The binder covered a patch of strands and neighbouring loops, formed largely by the N-terminal part of its target, an (S)-ureidoglycine aminohydrolase cupin domain-containing protein from Chloroflexota. The sequence used may be just one domain of that protein. All structures and outcomes here came from a prediction model's reading of the interface, and none was measured in a laboratory.

Target sequence: MNASRQNITSTTVSETNLDPWPIGKENILSGDAEAYGTVLWQSKDKLLCNGVWSCTAGKFNWEYTWNETFYLTQGKMTISVNNAESTEYNAGDLVFIPNGTSTTWTIIEPVRKVFHLESETPLEF

The starting antibody Fv, numbered sequentially along each chain: VH: QVQLVESGGGVVQPGRSLRLSCAASGFDFSKFQIHWVRQAPGKGLEWVALISHDGRNKYYADSVKGRFTISRDNSKNTVYLQVNTLRAEDTALYYCARFPPPFGQSAELNKDYWGQGTLVTVSS VL: QSVLTQPPSVSAAPGQMVTISCSGSSSDDDNYKDSWYQHLPGTAPKLLIYDADKRPSGIPDRFSGSKSGTSVTLGITGLQTGDEADYYCGTREFTTSIVVFGGGTKLTVL

The two are predicted to dock like this:
């Protein structure tokens, strides 16, 4: 096989090898909330990226400094904006969270998602 | 405090097998990938294999694919490399290593850790 | 399969500066992270630079990294006799975590 990945990169989301992607301890409210992830691709200017992310049950805060679109492939969770009423999301849901949003995530059943991030400044992980 | 210790090397004839072990301590072993890297005498570093934190993903260098099998036992904090059908070119010092995760940062995660290596010598 | 090309050797006097280049065959591929490793005689390899230009804690700032196009460069200033070692570039593919090392560069401090 030509091992070329010149034009198209791909991964099987359910089987993607994920590394630890720690949530800052100051953001964890309860449970372990162990996050893992990887990036499939990022743009040369680092303003765009996409990949796969997973997280075990737990609750955490996340302050958005980028736009995120994600598709939940597994699990159950809720998101609350500015400590308001939570909205439940399940496998099959496509979600957009704009830059500047203050969120609280509750992972009820371990989740896996495909994500795409768009930032006005270079993304640094 | 983080420590990786390899064992199981030795002198063997071509075509034989060995099982190498990498015992880990000082970190939450079940969260991390572990890699094997080898260095043949007078040669550079060669990546050999990796296993994901939960053991679900395994990848091998082309030079060892089909002959080597990586596995892990998270209850024993140990990674294994079964090296079968050994050839003279498999003679090397074999290291296990934990590399920094490529995404997400903390000071504790931005270092690599290697063992001292275990020597495999394949000779007739 | 990527091939990483390094010069086989470089040399310079104590106190001087040296650079070591590393070029790959898979240019413009954004699916990789680049690293540099130091391998001192009789020890395990050690990460000097990750993500092309970042230093792990404990690595002196006289070690630096940069990336331009398909090439990465390790810079070492204020050379010391203890810097005599083999230096390897490496790439790590994002989703598989497969690593490829360059052939290594032997640094001699004269």
């Amino acid at each position: 096989m030509n091992a070329s990945r010149q034009n198209i990169t791909s991964t099987t989301v359910s089987e993607t090898n994920l590394d630890p992607w720690p949530i800052g301890k100051e953001n964890i409210l309860s449970g372990d909330a162990e996050a893992y992830g990887t990036v499939l691709w990022q743009s040369k200017d680092k303003l765009l990226c996409n990949g796969v992310w997973s997280c075990t049950a737990g609750k955490f805060n996340w302050e958005y400094t980028w736009n995120e679109t994600f598709y939940l492939t597994q699990g159950k969770m809720t998101i609350s904006v500015n400590n308001a009423e939570s909205t439940e999301y399940n496998a099959g849901d496509l979600v957009f969270i704009p830059n500047g949003t203050s969120t609280t995530w509750t992972i009820i059943e371990p989740v896996r998602k495909v994500f795409h991030l768009e930032s006005e400044t270079p993304l640094e992980f | 405090q983080v420590q990786l210790v390899e064992s199981g090397g030795g002198v063997v004839q071509p075509g034989r097998s060995l099982r190498l072990s990498c015992a880990a301590s000082g970190f939450d072993f079940s969260k991390f990938q572990i890699h094997w890297v080898r260095q043949a005498p007078g040669k550079g570093l060669e990546w050999v294999a990796l296993i994901s934190h939960d053991g679900r993903n395994k990848y091998y260098a082309d030079s060892v694919k089909g002959r080597f099998t990586i596995s892990r036992d998270n209850s024993k904090n140990t990674v294994y490399l079964q090296v079968n059908t050994l050839r003279a070119e498999d003679t090397a010092l074999y290291y296990c290593a934990r590399f920094p995760p490529p995404f997400g940062q903390s000071a504790e995660l931005n270092k690599d850790y290697w063992g001292q290596g275990t020597l495999v010598t394949v000779s007739s | 399969q990527s091939v990483l090309t390094q010069p086989p050797s470089v040399s310079a006097a104590p106190g001087q500066m040296v650079t070591i280049s590393c070029s790959g065959s898979s240019s413009d591929d954004d699916n990789y992270k680049d690293s540099w490793y130091q391998h001192l005689p009789g020890t395990a390899p050690k990460l000097l630079i990750y993500d092309a230009d970042k230093r792990p804690s404990g690595i002196p700032d006289r070690f630096s990294g940069s990336k331009s196009g398909t090439s990465v460069t390790l810079g070492i200033t204020g050379l010391q006799t203890g810097d005599e070692a083999d230096y390897y570039c490496g790439t790590r593919e994002f989703t598989t975590s497969i690593v490829v090392f360059g052939g290594g560069t032997k640094l001699t401090v004269l």

At the outset, the first two heavy-chain CDRs met the target around Asn17, Glu34 and Tyr36. Heavy-chain CDR3 lay along target Asp19 to Pro22 and reached Phe125, while light-chain CDR3 contacted target Asn17, Asp19 and Thr38 to Leu40. A script chose the mutations, and each step was built on the running best and compared with it.

The first step put glutamine in place of heavy-chain Asn57, in CDR2, and was predicted to be beneficial. The asparagine had hydrogen-bonded to the backbone of target Glu15 and rested against Asn17. Glutamine kept both interactions and also lay against Glu15, so its extra methylene probably let the same amide cover more of this loop. Although light-chain Asp28 lost a salt bridge to target Lys44, the variant became the running best.

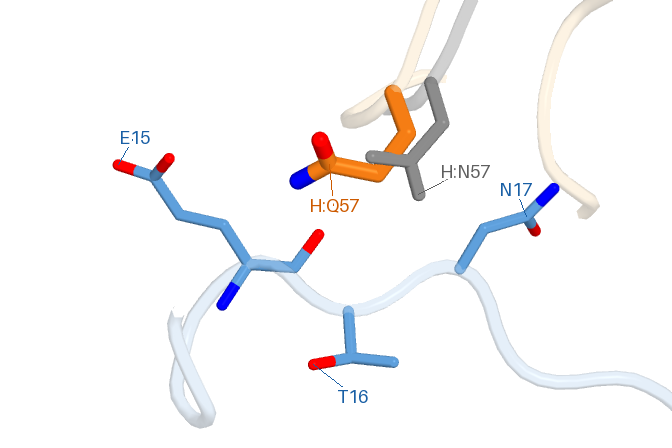
Glutamine in place of heavy-chain Asn57 beside target Glu15, Thr16 and Asn17, with the old side chain gray, the new one orange and the target's residues blue. Here and below, any dashes link polar atoms that lie close in one sampled model; only those that persist from model to model count as bonds in the text.

The second step combined methionine in place of heavy-chain Leu109, alanine in place of light-chain Arg92 and methionine in place of light-chain Phe94. Predicted binding was much weaker. Heavy-chain Met109 still met target Pro22, but alanine could not replace the arginine's salt bridge to target Asp19. Light-chain Met94 kept target Val39 while losing Gln42 and a backbone hydrogen bond to Thr38, and the whole pose shifted. Removing the charge partner of Asp19 was a plausible cause, though it was not tested alone.

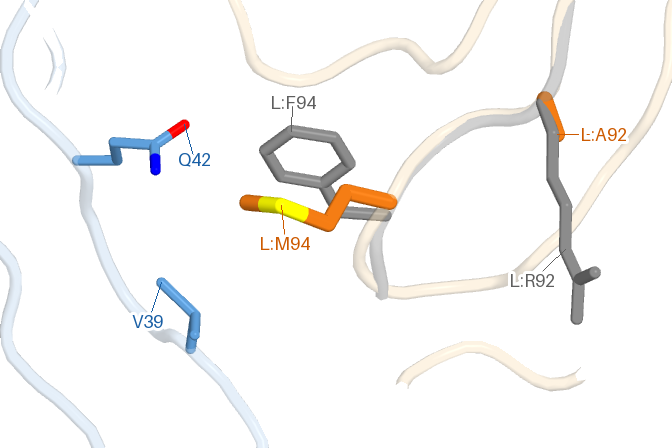
Methionine in place of light-chain Phe94 and alanine in place of light-chain Arg92 near target Val39 and Gln42, with the old binder laid onto the new pose.

Next came phenylalanine in place of heavy-chain Tyr59, serine in place of heavy-chain Phe103 and methionine in place of light-chain Arg92. The predicted effect was strongly negative. Heavy-chain Tyr59 had made no lasting contact, but Phe103, in CDR3 of that chain, had nestled among target Trp21, Thr38, Val39 and Phe125. A small polar serine would leave that largely hydrophobic site unfilled, and methionine would offer target Asp19 no charge. The model could not place this variant reliably, so these explanations rested on the old contacts.

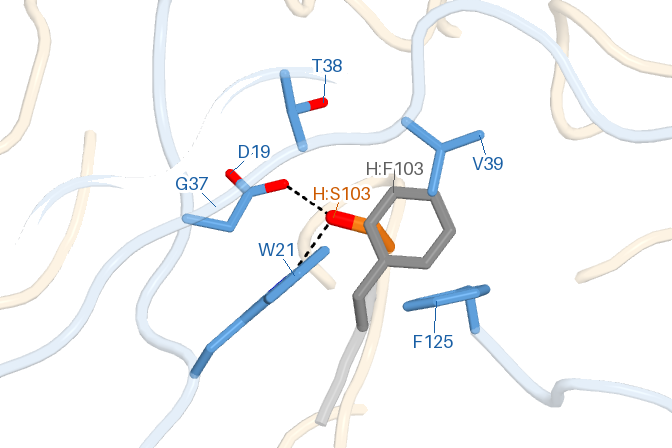
Serine in place of heavy-chain Phe103, shown with target Asp19, Trp21, Gly37, Thr38, Val39 and Phe125.

Aspartate in place of heavy-chain Ser52, together with tyrosine in place of light-chain Phe94, was predicted to diminish binding sharply. The serine had only grazed target Asn17, whereas the aspartate pressed against it. The tyrosine preserved the contact with target Val39 and the backbone bond to Thr38 but lost Gln42. Crowding a carboxylate against a loop that already carried Glu15 and Asp19 may have been costly, but the two mutations could not be separated.

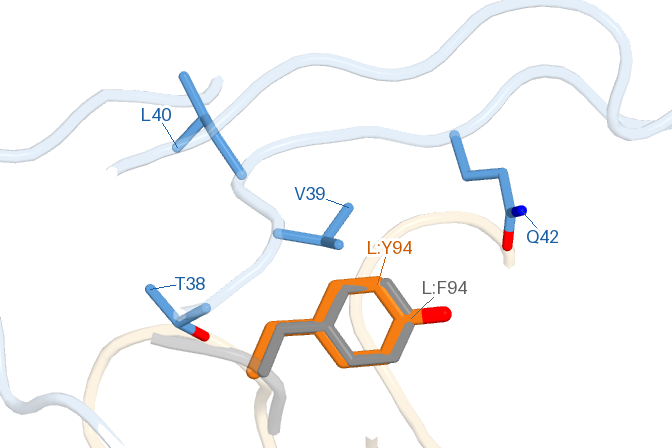
Tyrosine in place of light-chain Phe94, shown with target Thr38, Val39, Leu40 and Gln42.

The fifth step, leucine in place of heavy-chain Phe103 with no other change, was predicted to be highly deleterious. The ring had touched target Trp21, Thr38, Val39 and Phe125, and without it no dependable binding arrangement emerged. Since leucine is also hydrophobic, that property was evidently not enough. The site, with its own aromatic residues, seemed to need the breadth and flat face of a ring.

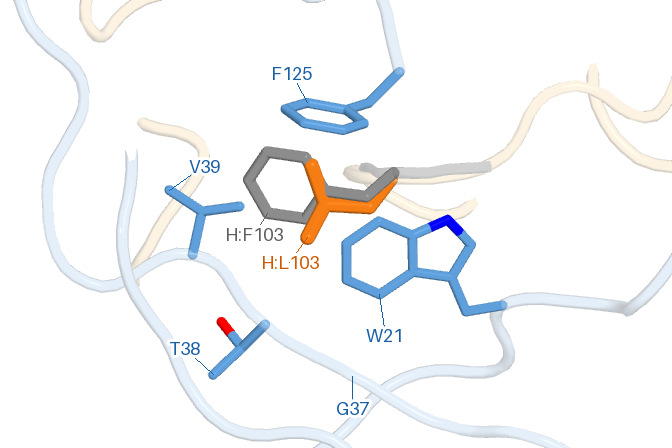
Leucine in place of heavy-chain Phe103, shown with target Trp21, Gly37, Thr38, Val39 and Phe125.

With asparagine in place of heavy-chain Gln33 and proline in place of light-chain Thr95, predicted binding was stronger. In the running best, the CDR1 glutamine had hydrogen-bonded only to target Asp19; the shorter asparagine also bonded to Asn17 and the backbone of Leu18. The proline, in light-chain CDR3, gave up target Thr11 and Thr16, kept Leu40 and formed a backbone hydrogen bond to Thr38. Heavy-chain Tyr59 now engaged target Asn17 too, while heavy-chain Arg56 lost its bond to the backbone of target Ser14. A better-fitting amide and a stiffer loop could each have helped, and both were carried forward in the new running best.

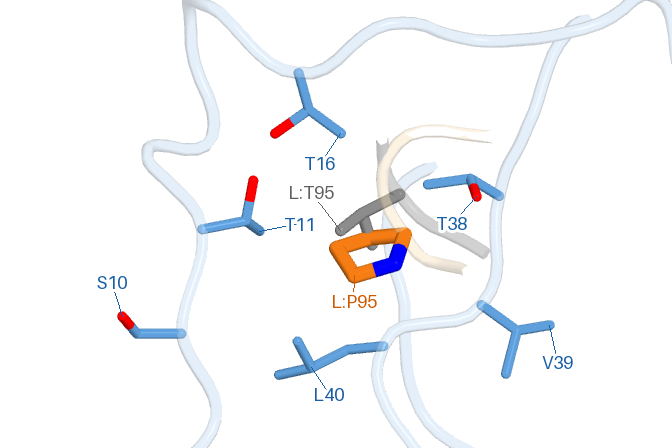
Proline in place of light-chain Thr95, shown with target Ser10, Thr11, Thr16, Thr38, Val39 and Leu40.

The seventh step tried histidine in place of heavy-chain Asn33 and tryptophan in place of light-chain Lys33, and the pair was inferior by the score. Histidine retained the asparagine's hydrogen bonds and also leaned on target Asp19. The lysine had bonded to the backbone of target Phe125, at the C-terminus, where tryptophan found no consistent partner. Heavy-chain Phe32 also left target Pro20, and heavy-chain Gln57 left target Glu15 and Thr16. Either the missing lysine bond or the histidine's bulk might have been responsible.

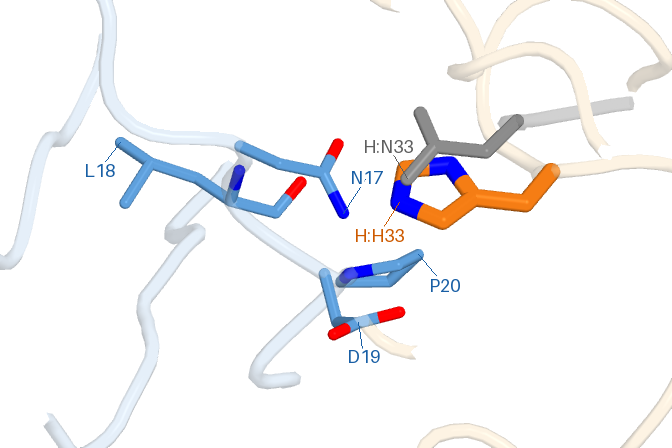
Histidine in place of heavy-chain Asn33, shown with target Asn17, Leu18, Asp19 and Pro20.

Leucine in place of light-chain Phe94, on its own, was predicted to be neutral. By this stage the phenylalanine merely brushed target Thr38 and Val39, and leucine settled against Val39. An aromatic ring thus appeared dispensable here. The running best remained that of the sixth step.

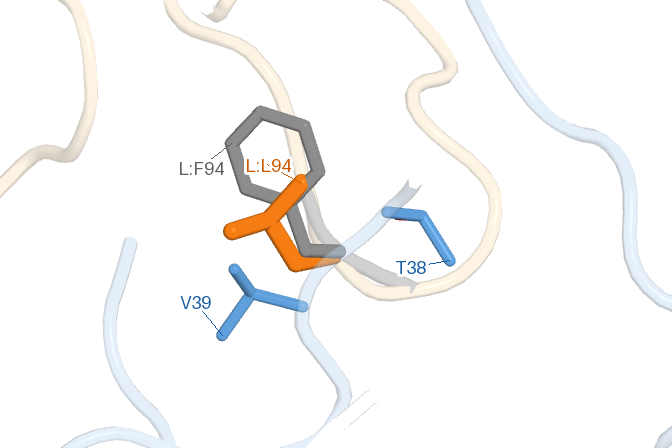
Leucine in place of light-chain Phe94 beside target Thr38 and Val39.

The ninth step introduced tyrosine in place of light-chain Asp28 and tyrosine in place of light-chain Phe94. Its predicted effect was negative. The CDR1 aspartate had by then formed a salt bridge with target Arg5, which its replacement traded for a faint contact with Ser4. Light-chain Tyr94 skimmed target Thr38 and Val39 much as phenylalanine had. The lost charge pair was the more visible explanation, although an unfavorable hydroxyl at position 94 would also fit both this step and the fourth.

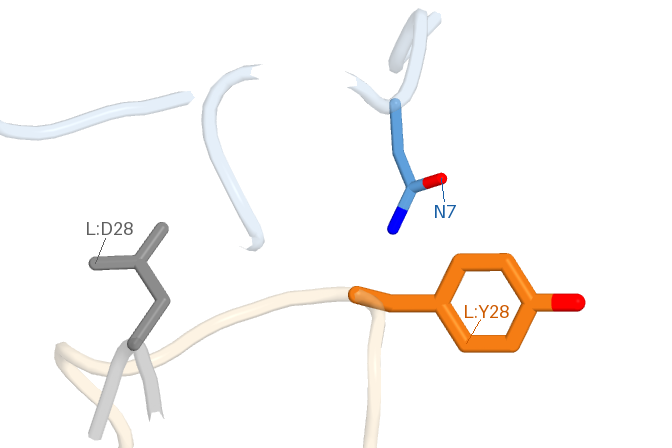
Tyrosine in place of light-chain Asp28 near target Asn7, with the old binder laid onto the new pose.

Threonine in place of heavy-chain Phe103, glutamine in place of light-chain Phe94 and valine in place of light-chain Pro95 together gave far weaker predicted binding. The model again failed to settle on a pose. The mutations removed the ring lying between target Trp21 and Phe125, along with the proline that had met target Thr38 and Leu40. Given the fifth step, loss of the heavy-chain ring could have sufficed, leaving the light-chain mutations hard to judge.

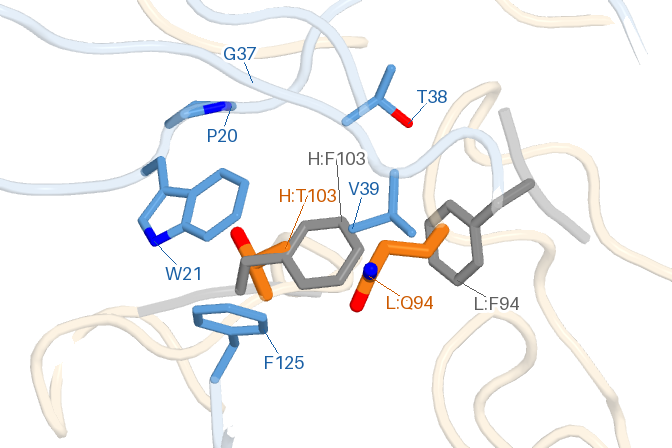
Threonine in place of heavy-chain Phe103 and glutamine in place of light-chain Phe94, with the variant laid onto the earlier pose near target Pro20, Trp21, Gly37, Thr38, Val39 and Phe125.

The eleventh step, leucine in place of heavy-chain Pro102 plus asparagine in place of light-chain Asp51, was predicted to be deleterious. The CDR3 proline had sat against target Asp19, which leucine scarcely reached. Light-chain position 51, in CDR2, stayed at the fringe of target Phe125. Heavy-chain Asn33 and Tyr59 lost hydrogen bonds to the target's Asn17–Leu18 stretch, and a new salt bridge from heavy-chain Arg56 to target Glu15 did not compensate. The proline may have been holding its loop in a shape that supported those bonds.

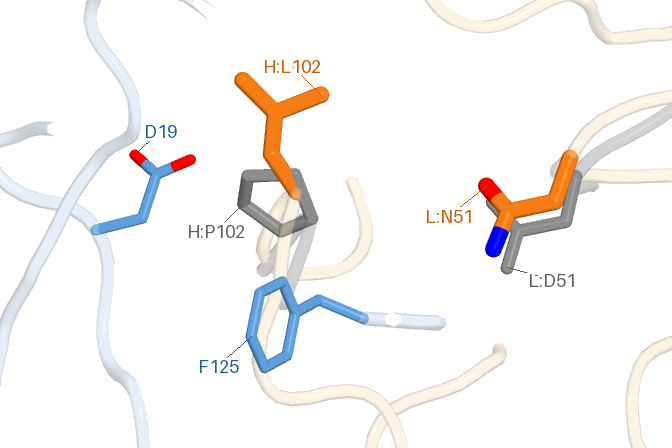
Leucine in place of heavy-chain Pro102 and asparagine in place of light-chain Asp51, shown with target Asp19 and Phe125.

The following step changed only the heavy chain, with tryptophan in place of His53, histidine in place of Pro102 and isoleucine in place of Phe103. It was far inferior by the score. The original residues had contacted target Tyr36, Asp19 and the site around Trp21, respectively, and the variant's position was too uncertain to read new contacts. Isoleucine presumably shared leucine's shortcomings, though the other mutations may have added to the loss.

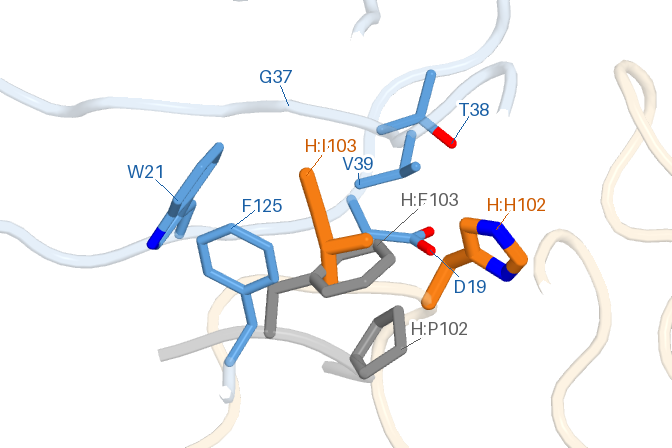
Isoleucine in place of heavy-chain Phe103 and histidine in place of heavy-chain Pro102, shown with target Asp19, Trp21, Gly37, Thr38, Val39 and Phe125.

Tyrosine in place of heavy-chain Pro100, lysine in place of heavy-chain Asn110 and leucine in place of light-chain Phe94 were jointly predicted to boost binding. Neither heavy-chain CDR3 position had a persistent target contact before or after. The leucine again met target Val39, and heavy-chain Lys31 gained a backbone hydrogen bond to target Tyr36. Because the leucine alone had been neutral, the gain probably involved one or both heavy-chain mutations, perhaps through loop shape; their contacts did not explain it. All three passed into the running best.

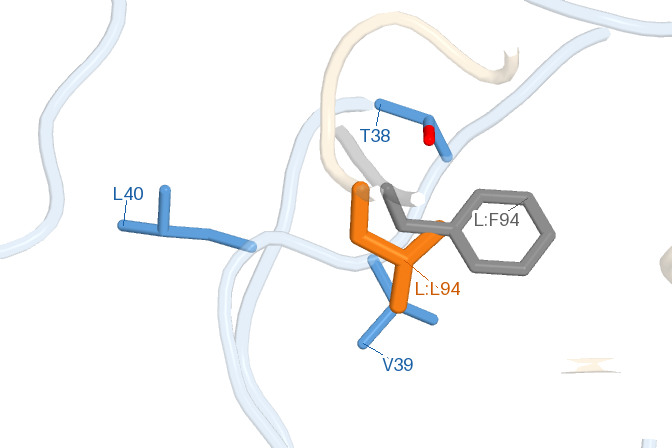
Leucine in place of light-chain Phe94, shown with target Thr38, Val39 and Leu40.

Phenylalanine in place of heavy-chain Leu50, paired with valine in place of light-chain Thr96, had a large negative predicted effect. The CDR2 phenylalanine lay against target Asn17 as leucine had, but the valine lost the threonine's backbone hydrogen bond to that residue. Heavy-chain Asn33 also lost its bonds to target Asn17 and Leu18, and the bond from heavy-chain Lys31 to target Tyr36 disappeared. Added bulk, a missing hydroxyl or both may have disturbed the close fit around Asn17.

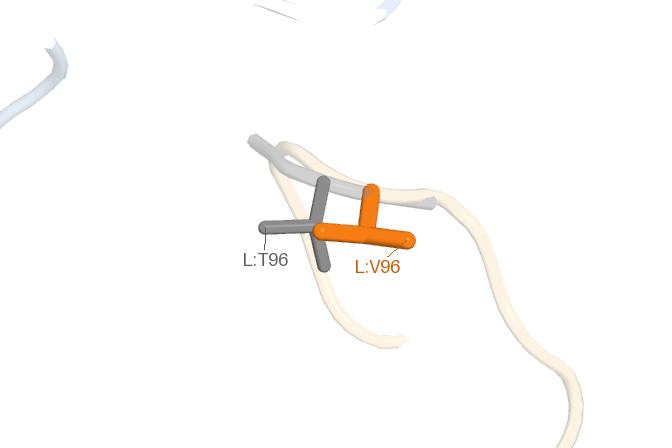
Valine in place of light-chain Thr96, with no target residue near enough to be drawn.

The best design overall was therefore that of the thirteenth step, with a confidently modelled interface and much stronger predicted binding than the start. It carried heavy-chain Asn33, Gln57, Tyr100 and Lys110, and light-chain Leu94 and Pro95.

Its sequence: VH: QVQLVESGGGVVQPGRSLRLSCAASGFDFSKFNIHWVRQAPGKGLEWVALISHDGRQKYYADSVKGRFTISRDNSKNTVYLQVNTLRAEDTALYYCARFYPPFGQSAELKKDYWGQGTLVTVSS VL: QSVLTQPPSVSAAPGQMVTISCSGSSSDDDNYKDSWYQHLPGTAPKLLIYDADKRPSGIPDRFSGSKSGTSVTLGITGLQTGDEADYYCGTRELPTSIVVFGGGTKLTVL

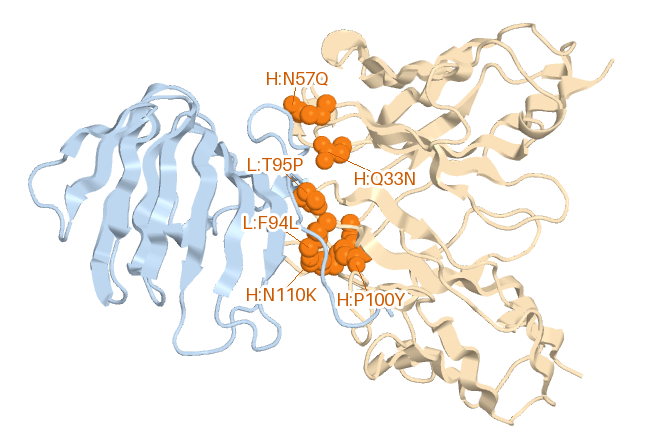
The whole final complex, with the target pale blue, the binder pale orange and the side chains that differ from the start as orange spheres.

For this target, the predictions most clearly favored an aromatic ring at heavy-chain 103, set among target Trp21, Gly37, Thr38, Val39 and Phe125. Every variant with a smaller, nonaromatic residue there lost its reliable pose. They also favored closely fitted polar groups along target Glu15 to Asp19: amides at heavy-chain 33 and 57, supported by heavy-chain Tyr59 and light-chain Thr96, with light-chain Arg92 opposite the aspartate. Prolines at heavy-chain 102 and light-chain 95 suited target Asp19 and Leu40, and either leucine or phenylalanine served at light-chain 94. On the less certain evidence of combined mutations, the things to avoid were added bulk or negative charge beside target Asn17 and removal of the charged partners at light-chain 28, 33 and 92.